Sequence changes in an antibody Fv modelled against HicB

The target was the bacterial pilus assembly protein HicB: MKPEDRYHRFVRWSDEDQCYIGYCPDLYFGGTCHGEQEEATYAELCSIVRDEIAHRLAKGEVLPKPAVRATRDLDFAAA

The starting heavy chain (HC) and light chain (LC), each numbered sequentially, were: VH: QVQLQQSDAELVKPGASVKISCKASGYESRMSWDHWAKQKPEQGLEWIGYINSDKGRAKYNEKFKGKATLTADKSSSTAYMQLNSLTSEDSAVYFCKREQGPHWGQGTTLTVSS VL: DIQMTQSPASLSVSVGETVTITCRASENIDDSLAWYQQKQGKSPQLLVYAASKLVDGVPSRFSGSGSGTQYSLKINSLQSEDFGSYYCQHYLSSPETFGGGTRLEIK

Predicted starting complex, target first:
């Protein structure tokens, strides 16, 4: 399991900005990227999250505890 | 982490225009939303608007339509706010902030004197 | 436009006390609510976003709570470095309005 696998990421259409916006609420306040194609926006979102995690780990930072929202999403620290 | 550096304080006459800059540096960001806010002395914060630097698309608080014009230069990672037809009511500190992170610029003080 | 009503406008308290600042939105903002601290002559600094998510590095004596139209920032065991102004802001939609602010002063 890669470090980024534990962070919920999603893409949503924005009527206000007329594009898809990528989100990762555990790491970022607000939108992180955007695009005209949903799948491409998700790929960019994943790249941004991976780079952010690599940056924080290189600085010796402790990564934030992920939010668990679904019944199938178990506490990874307890596992 | 992103650092936001705003242009220097401005002293201008009524009726003039001014263009304030906000340059991002440090950890490279792919985020495109730059927000602007106004703070008069001993008063609160007012949201002016944002610009999406990739599309050049801006949204404005209705109070600032016609007063403020937001632009961006993606290649230099710099956002701009132009303020037109300046009056003493425009004297304030102006901040930029990036939507993605907790980072605000240091503020640019505008003094409009007669 | 969504109006943010913040109270109190000012508060004079002693170190060690517990402080609660409130913001009321004129309509549901679905937890799209941030809290900022601003010290004199400085830029605002983000404390809380998504109503309750504490920014890394902010002391745990700060906490945000609320939902719908009613939100609060609580400071337990106030420290001397906590004096300054506090603002809420919604970011659900444009315009992303701020509350009127709360000046927190030493008694």
């Amino acid at each position: 399991m890669k470090p980024e696998d534990r962070y919920h990421r999603f893409v949503r259409w924005s009527d206000e900005d007329q594009c898809y916006i990528g989100y990762c609420p555990d790491l970022y306040f607000g939108g992180t990227c955007h695009g005209e194609q949903e799948e491409a926006t998700y790929a960019e979102l994943c790249s941004i999250v991976r780079d952010e995690i690599a940056h924080r780990l290189a600085k010796g930072e402790v990564l934030p505890k992920p939010a668990v929202r679904a019944t199938r999403d178990l506490d990874f620290a307890a596992a | 982490q992103v650092q936001l550096q705003q242009s220097d304080a401005e002293l201008v006459k009524p009726g003039a225009s001014v263009k304030i800059s906000c340059k991002a540096s440090g950890y490279e960001s792919r985020m495109s939303w730059d927000h602007w806010a106004k703070q008069k002395p001993e008063q609160g914060l007012e949201w002016i608007g944002y610009i999406n630097s990739d599309k050049g698309r801006a949204k404005y608080n209705e109070k600032f339509k016609g007063k403020a014009t937001l632009t961006a230069d993606k290649s230099s990672s710099t956002a701009y706010m132009q303020l037109n037809s300046l009056t003493s009511e425009d004297s304030a500190v102006y901040f930029c902030k990036r939507e993605q992170g907790p980072h605000w610029g240091q503020g640019t003080t505008l003094t409009v004197s007669s | 436009d969504i109006q943010m009503t913040q109270s109190p406008a000012s508060l004079s308290v002693s170190v060690g006390e517990t402080v609660t600042i409130t913001c009321r939105a004129s309509e549901n903002i679905d937890d799209s609510l941030a809290w900022y601290q601003q010290k004199q002559g400085k830029s605002p600094q983000l404390l809380v976003y998504a109503a309750s998510k504490l920014v890394d590095g902010v002391p745990s004596r700060f906490s945000g709570s609320g939902s719908g139209t009613q939100y609060s920032l609580k400071i337990n065991s106030l420290q001397s470095e906590d004096f300054g102004s506090y603002y809420c802001q919604h970011y659900l939609s444009s315009p992303e309005t701020f509350g009127g602010g709360t000046r927190l002063e030493i008694k």

All structures and effects on binding were a model's predictions, not measured results.

Candidate 1 had histidine in place of LC framework residue Tyr49, whose contacts were unknown because the starting design could not be placed reliably on HicB. The change was predicted to be binding-neutral. The placement remained uncertain, and the starting design stayed as the parent sequence.

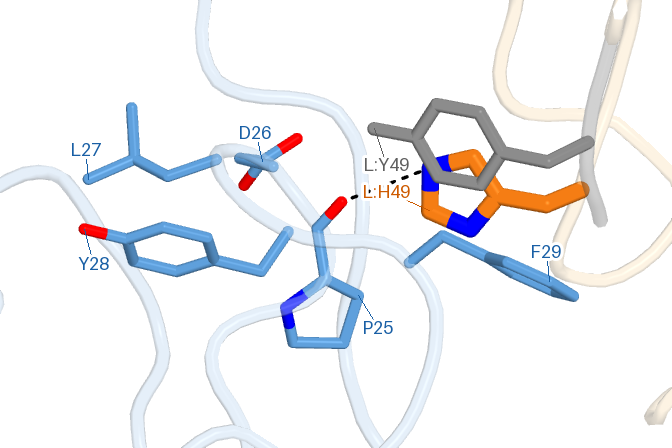
Histidine in place of LC Tyr49 near target Pro25 to Phe29, with the old side chain gray, the new one orange and target residues blue. The close-ups each come from a single predicted structure, whose polar contacts are dashed; the description keeps to bonds found in a majority of the models.

Candidate 2 had threonine in place of LC Tyr49 and serine in place of LC Tyr91 in CDR-L3, neither with established contacts. Its predicted affinity probably sank below that of the parent sequence, which was kept. No dependable complex emerged, although removing two aromatic rings may have cost packing surface.

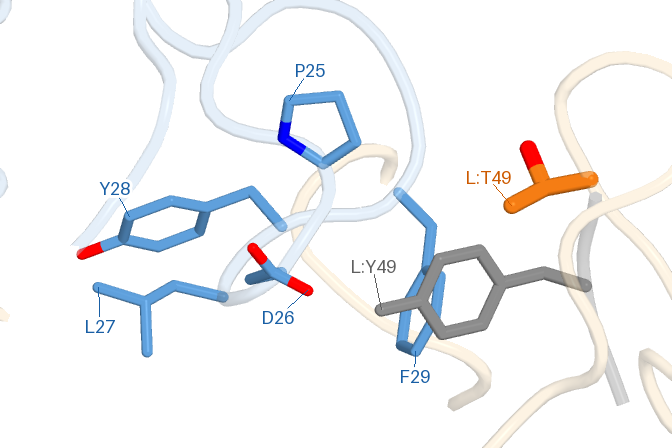
Threonine in place of LC Tyr49, with target Pro25 to Phe29.

Candidate 3 had aspartate in place of HC Glu99 in CDR-H3 and tryptophan in place of LC Ala34 in CDR-L1, again without known contacts. Modelled binding deteriorated, and both changes were dropped. With the arrangement still unresolved, neither the shorter acid nor the bulky ring could be singled out.

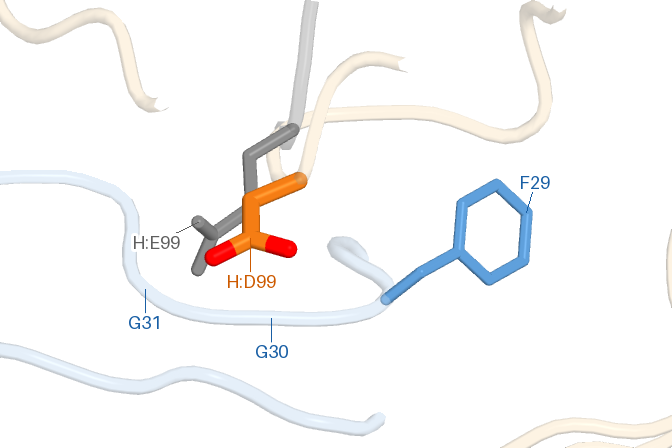
Aspartate in place of HC Glu99, with target Phe29, Gly30 and Gly31.

Candidate 4 had aspartate in place of HC Ser32 and serine in place of HC Trp33, CDR-H1 neighbours with no assignable partners. The complex was predicted to form less readily, so the parent sequence stood. There were no trustworthy contacts to explain the result.

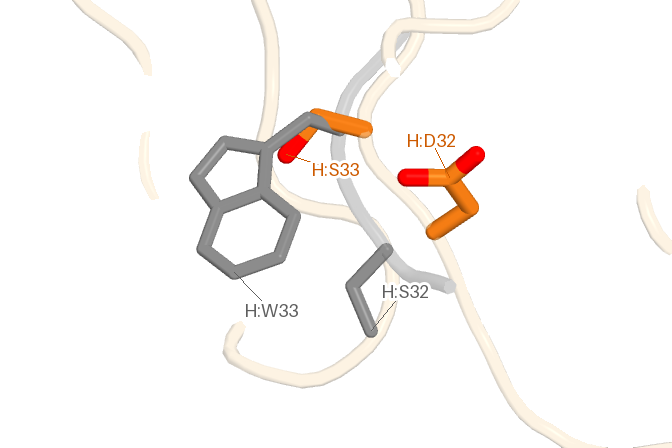
Aspartate in place of HC Ser32 and serine in place of HC Trp33, with the old binder overlaid on the new pose and no target residue close enough to draw.

Candidate 5 had arginine alone in place of HC Trp33, whose contacts were still undefined. Predicted binding went up, and this became the parent sequence. The Fv now took a definite position, with HC Arg33 hydrogen-bonding to target Ser14 and forming a salt bridge with Asp17. A long, positive side chain presumably anchored this acidic loop as neither tryptophan nor serine could.

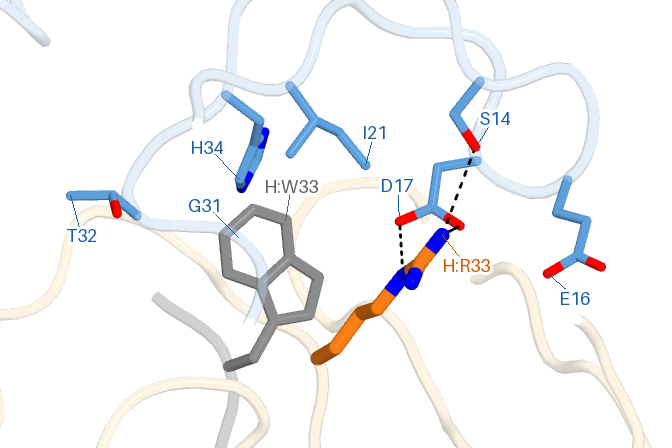
Arginine in place of HC Trp33, with target Ser14, Glu16, Asp17 and nearby residues.

Candidate 6 had lysine in place of HC Arg30 in CDR-H1 and arginine in place of LC Glu96 in CDR-L3. HC Arg30 had packed against target Cys33 and Ile48, hydrogen-bonded through its backbone to His34 and paired with Glu44; LC Glu96 had lacked a consistent partner. The computed outcome was a gain, and both changes were carried forward. HC Lys30 lay against Cys33, Glu44 and Ile48 without those polar bonds, while LC Arg96 formed a salt bridge with target Glu16. HC Tyr50 and LC Ser94 also engaged Glu16, and LC Tyr49 bonded to the Pro25 backbone, although a few contacts elsewhere lapsed. The charge reversal beside the acidic loop seemed the likelier cause, but it was not tested alone.

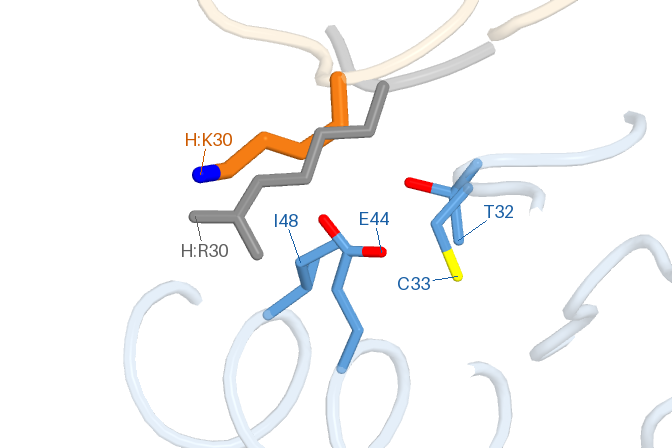
Lysine in place of HC Arg30, with target Thr32, Cys33, Glu44 and Ile48.

Candidate 7 had isoleucine in place of both HC Arg57 (CDR-H2) and HC Gln100 (CDR-H3), and aspartate in place of LC Ala50 (CDR-L2). HC Arg57 had bonded to the target Glu16 backbone and rested on Asp17 and Gln18, HC Gln100 had lain against Tyr28 and Thr32, and LC Ala50 had made no lasting contact. The set was a predicted loss for binding and was discarded. HC Ile57 touched only Asp17, HC Ile100 kept both partners, and LC Asp50 grazed Pro25. LC Lys53 came away from target Asp26, perhaps because the added acid was unwelcome near that residue.

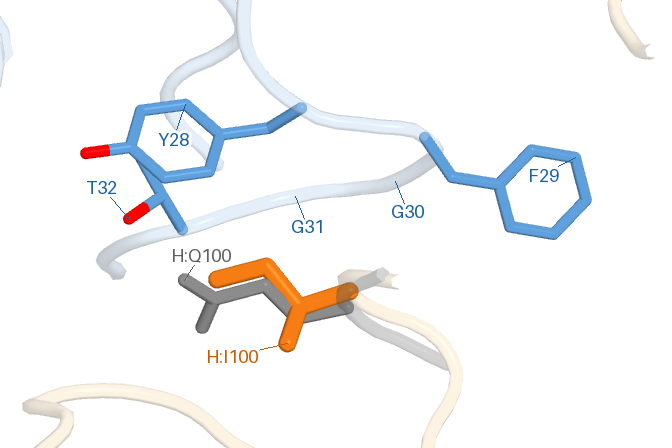
Isoleucine in place of HC Gln100, with target Tyr28 to Thr32.

Candidate 8 had asparagine in place of both HC Tyr50 (CDR-H2) and LC Ser94 (CDR-L3), and glutamate in place of LC Ala51 (CDR-L2). HC Tyr50 had covered target Glu16 and Asp17 and hydrogen-bonded to the latter, LC Ser94 had bonded twice to Glu16, and LC Ala51 had been free of the target. Predicted affinity probably fell far below that of the parent sequence, which was retained. The Fv could no longer be positioned reliably, plausibly because two supports for the acidic loop had been altered together.

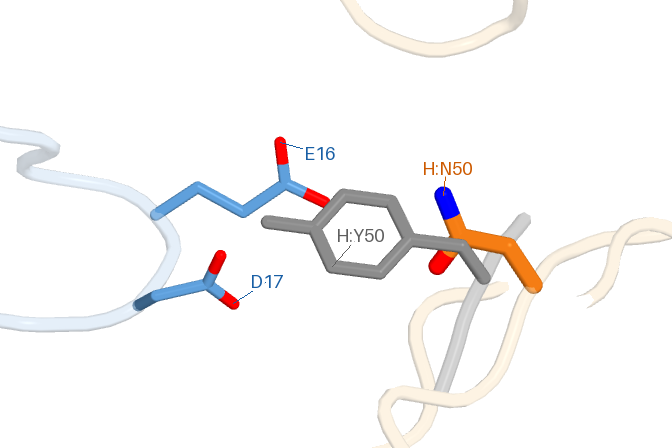
Asparagine in place of HC Tyr50, with target Glu16 and Asp17.

Candidate 9 had tyrosine in place of LC Asp31, a CDR-L1 residue with no persistent target contact. Modelled binding remained comparable, and the change was not adopted. The ring found no regular partner either, suggesting a peripheral position, though HC Met31 regained a contact with target Thr32.

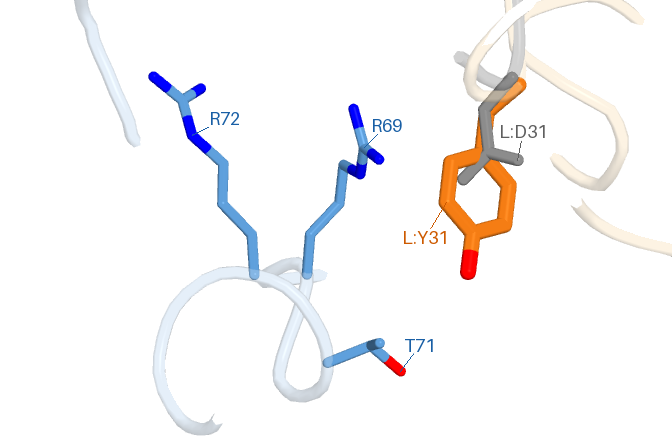
Tyrosine in place of LC Asp31, with target Arg69, Thr71 and Arg72.

Candidate 10 had glutamate in place of HC Arg57, which had touched target Glu16 to Gln18, and asparagine in place of LC Tyr49, which had bonded to the Pro25 backbone and packed against Pro25, Tyr28 and Phe29. The complex was expected to form much less readily, and the parent sequence was kept. HC Glu57 only brushed Asp17, LC Asn49 lost hold of the target, and several other HC contacts shifted. Repulsion from the acidic loop and removal of the ring could both have contributed.

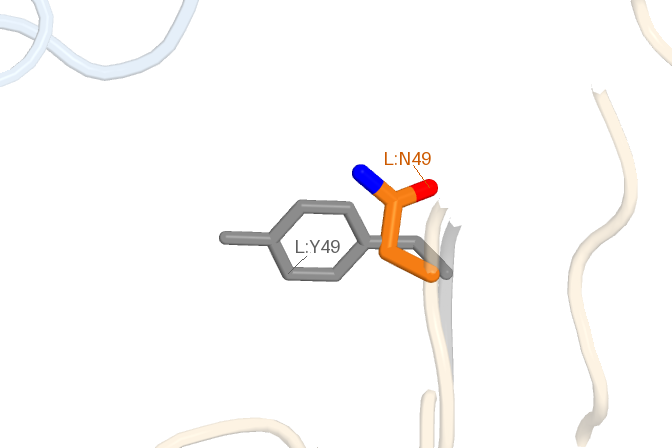
Asparagine in place of LC Tyr49, with the old binder overlaid on the new pose and no target residue near enough to draw.

Candidate 11 had methionine in place of the unengaged LC Asp31 and histidine in place of LC Tyr49, the partner of target Pro25, Tyr28 and Phe29. Predicted binding stayed put, as did the parent sequence. LC Met31 found no steady partner, while LC His49 preserved the hydrogen bond and the packing on Pro25 and Phe29, though not Tyr28. A smaller polar ring could apparently do most of tyrosine's work.

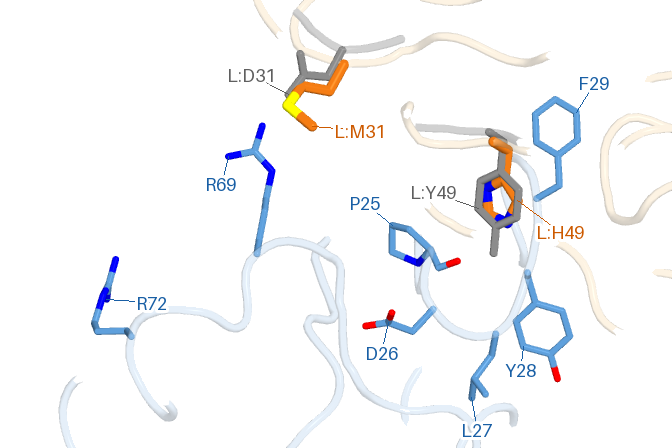
Histidine in place of LC Tyr49 and methionine in place of LC Asp31, with target Pro25 to Phe29, Arg69 and Arg72.

Candidate 12 had threonine in place of HC Lys30, isoleucine in place of HC Glu99 and tryptophan in place of HC Gly101. The lysine had lain on target Cys33, Glu44 and Ile48, the glutamate had touched Gly30 and bonded to the Gly31 backbone, and the glycine had shared a backbone hydrogen bond with Phe29. The computed outcome was a large loss, and none of the changes was kept. No credible complex remained. Bulky hydrophobic residues may have crowded CDR-H3 off the target backbone, although the shortened residue 30 could also have mattered.

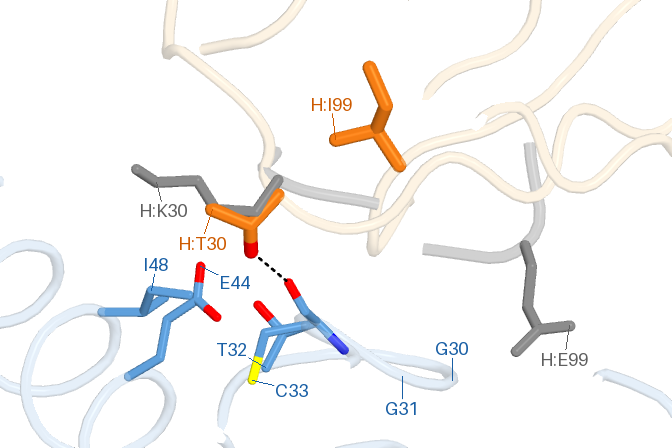
Threonine in place of HC Lys30 and isoleucine in place of HC Glu99, with target Gly30 to Cys33, Glu44 and Ile48.

Candidate 13 had asparagine in place of LC Asp31, which had no stable partner. The change was modelled as binding-neutral and was set aside. Like tyrosine and methionine, asparagine did not engage HicB, so the charge here seemed to matter little.

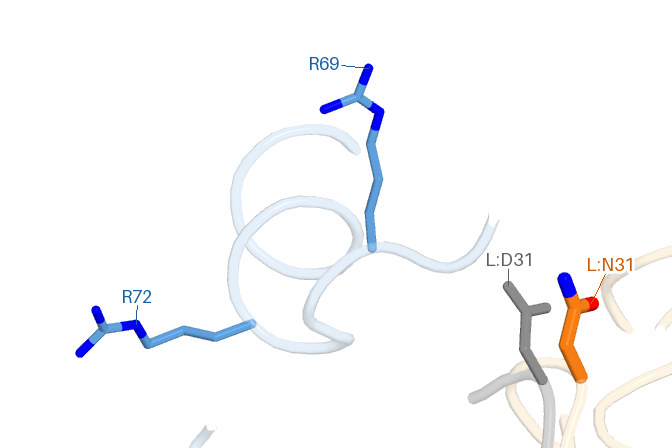
Asparagine in place of LC Asp31, with target Arg69 and Arg72.

Candidate 14 had leucine in place of HC Met31 (CDR-H1), valine in place of HC Arg57 and glutamate in place of LC Ser32 (CDR-L1). The methionine had packed against target Ile21, Gly31, Cys33 and His34, the arginine had touched Glu16 to Gln18, and the serine had made no sustained contact. Predicted affinity probably rose above that of the parent sequence, which this candidate replaced. HC Leu31 kept the same partners, HC Val57 touched only Asp17, LC Glu32 formed a salt bridge with target Arg12, and the HC Lys30 backbone bonded to His34. The new charge pair was a plausible, though unisolated, cause. HC Arg57 was evidently dispensable here, so its removal alone seemed unlikely to explain candidates 7 and 10.

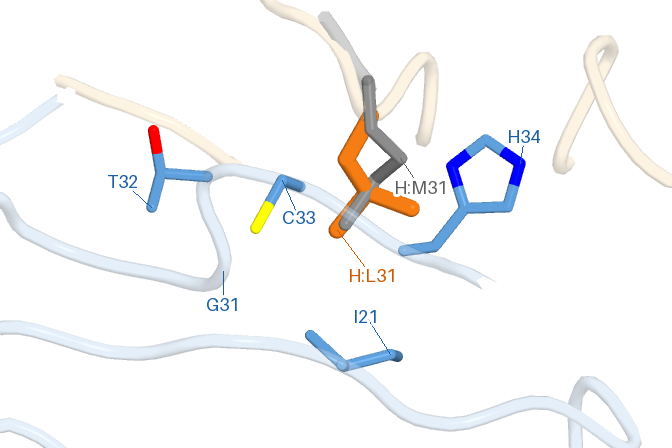
Leucine in place of HC Met31, with target Ile21 and Gly31 to His34.

Candidate 15 had arginine in place of HC Lys55 (CDR-H2) and alanine in place of HC Gly101. The lysine had rested on target Cys19 and His34 and paired with Glu36, and the glycine had bonded to the Phe29 backbone. Modelled binding remained comparable, and the parent sequence was retained. HC Arg55 kept those contacts and added a hydrogen bond to the Gln18 backbone, and HC Gln100 gained one to Gly31. However, HC Ala101 disengaged and HC Arg33 lost its bond to Ser14, so gains and losses may have cancelled.

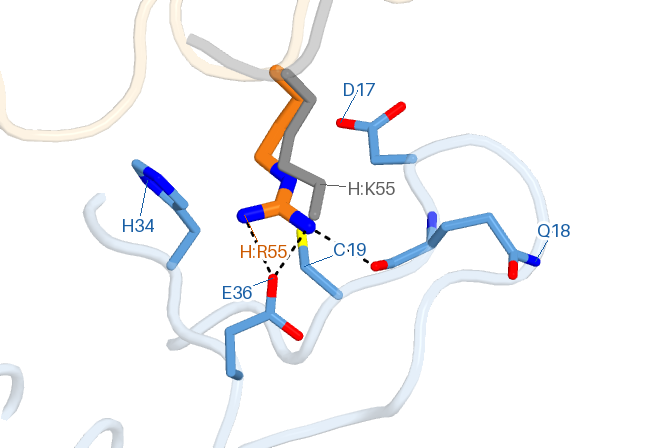
Arginine in place of HC Lys55, with target Asp17, Gln18, Cys19, His34 and Glu36.

Candidate 14 was the best overall, with predicted binding far better than at the start and an interface modelled with moderate confidence. It carried HC Lys30, Leu31, Arg33 and Val57 with LC Glu32 and Arg96: VH: QVQLQQSDAELVKPGASVKISCKASGYESKLSRDHWAKQKPEQGLEWIGYINSDKGVAKYNEKFKGKATLTADKSSSTAYMQLNSLTSEDSAVYFCKREQGPHWGQGTTLTVSS VL: DIQMTQSPASLSVSVGETVTITCRASENIDDELAWYQQKQGKSPQLLVYAASKLVDGVPSRFSGSGSGTQYSLKINSLQSEDFGSYYCQHYLSSPRTFGGGTRLEIK

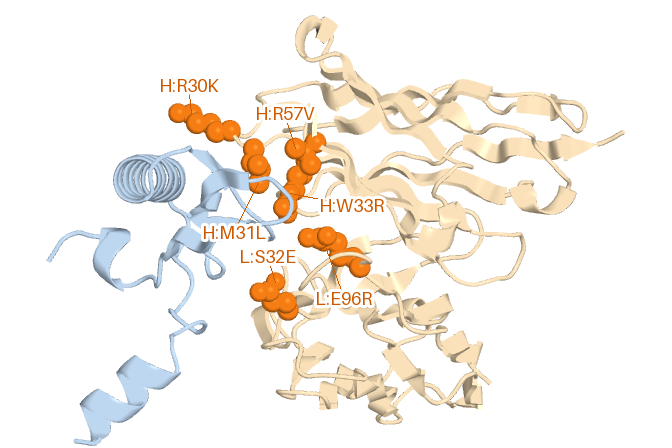
The final complex, with the target pale blue, the binder pale orange and side chains differing from the start as orange spheres.

The predictions favored, above all, positive charges and hydrogen-bond donors around target Glu16 and Asp17, supplied by HC Arg33 and Tyr50 and LC Ser94 and Arg96. Only HC Arg33 was isolated as a gain. Further charge pairs joined HC Lys30 to target Glu44, HC Lys55 to Glu36, LC Glu32 to Arg12 and LC Asp56 to Arg56. The strand surface at target Ile21, Cys33 and His34 suited a medium-sized hydrophobic residue at HC 31, and Pro25 and Phe29 suited a hydrogen-bonding ring at LC 49. The target backbone from Phe29 to Gly31 was held by HC Glu99 and Gly101, while LC 31 tolerated varied side chains. The predictions disfavored, though only in combined changes, added acids near target Asp17 or Asp26, small side chains replacing HC Tyr50 or LC Tyr49, and hydrophobic bulk at HC 99 and 101.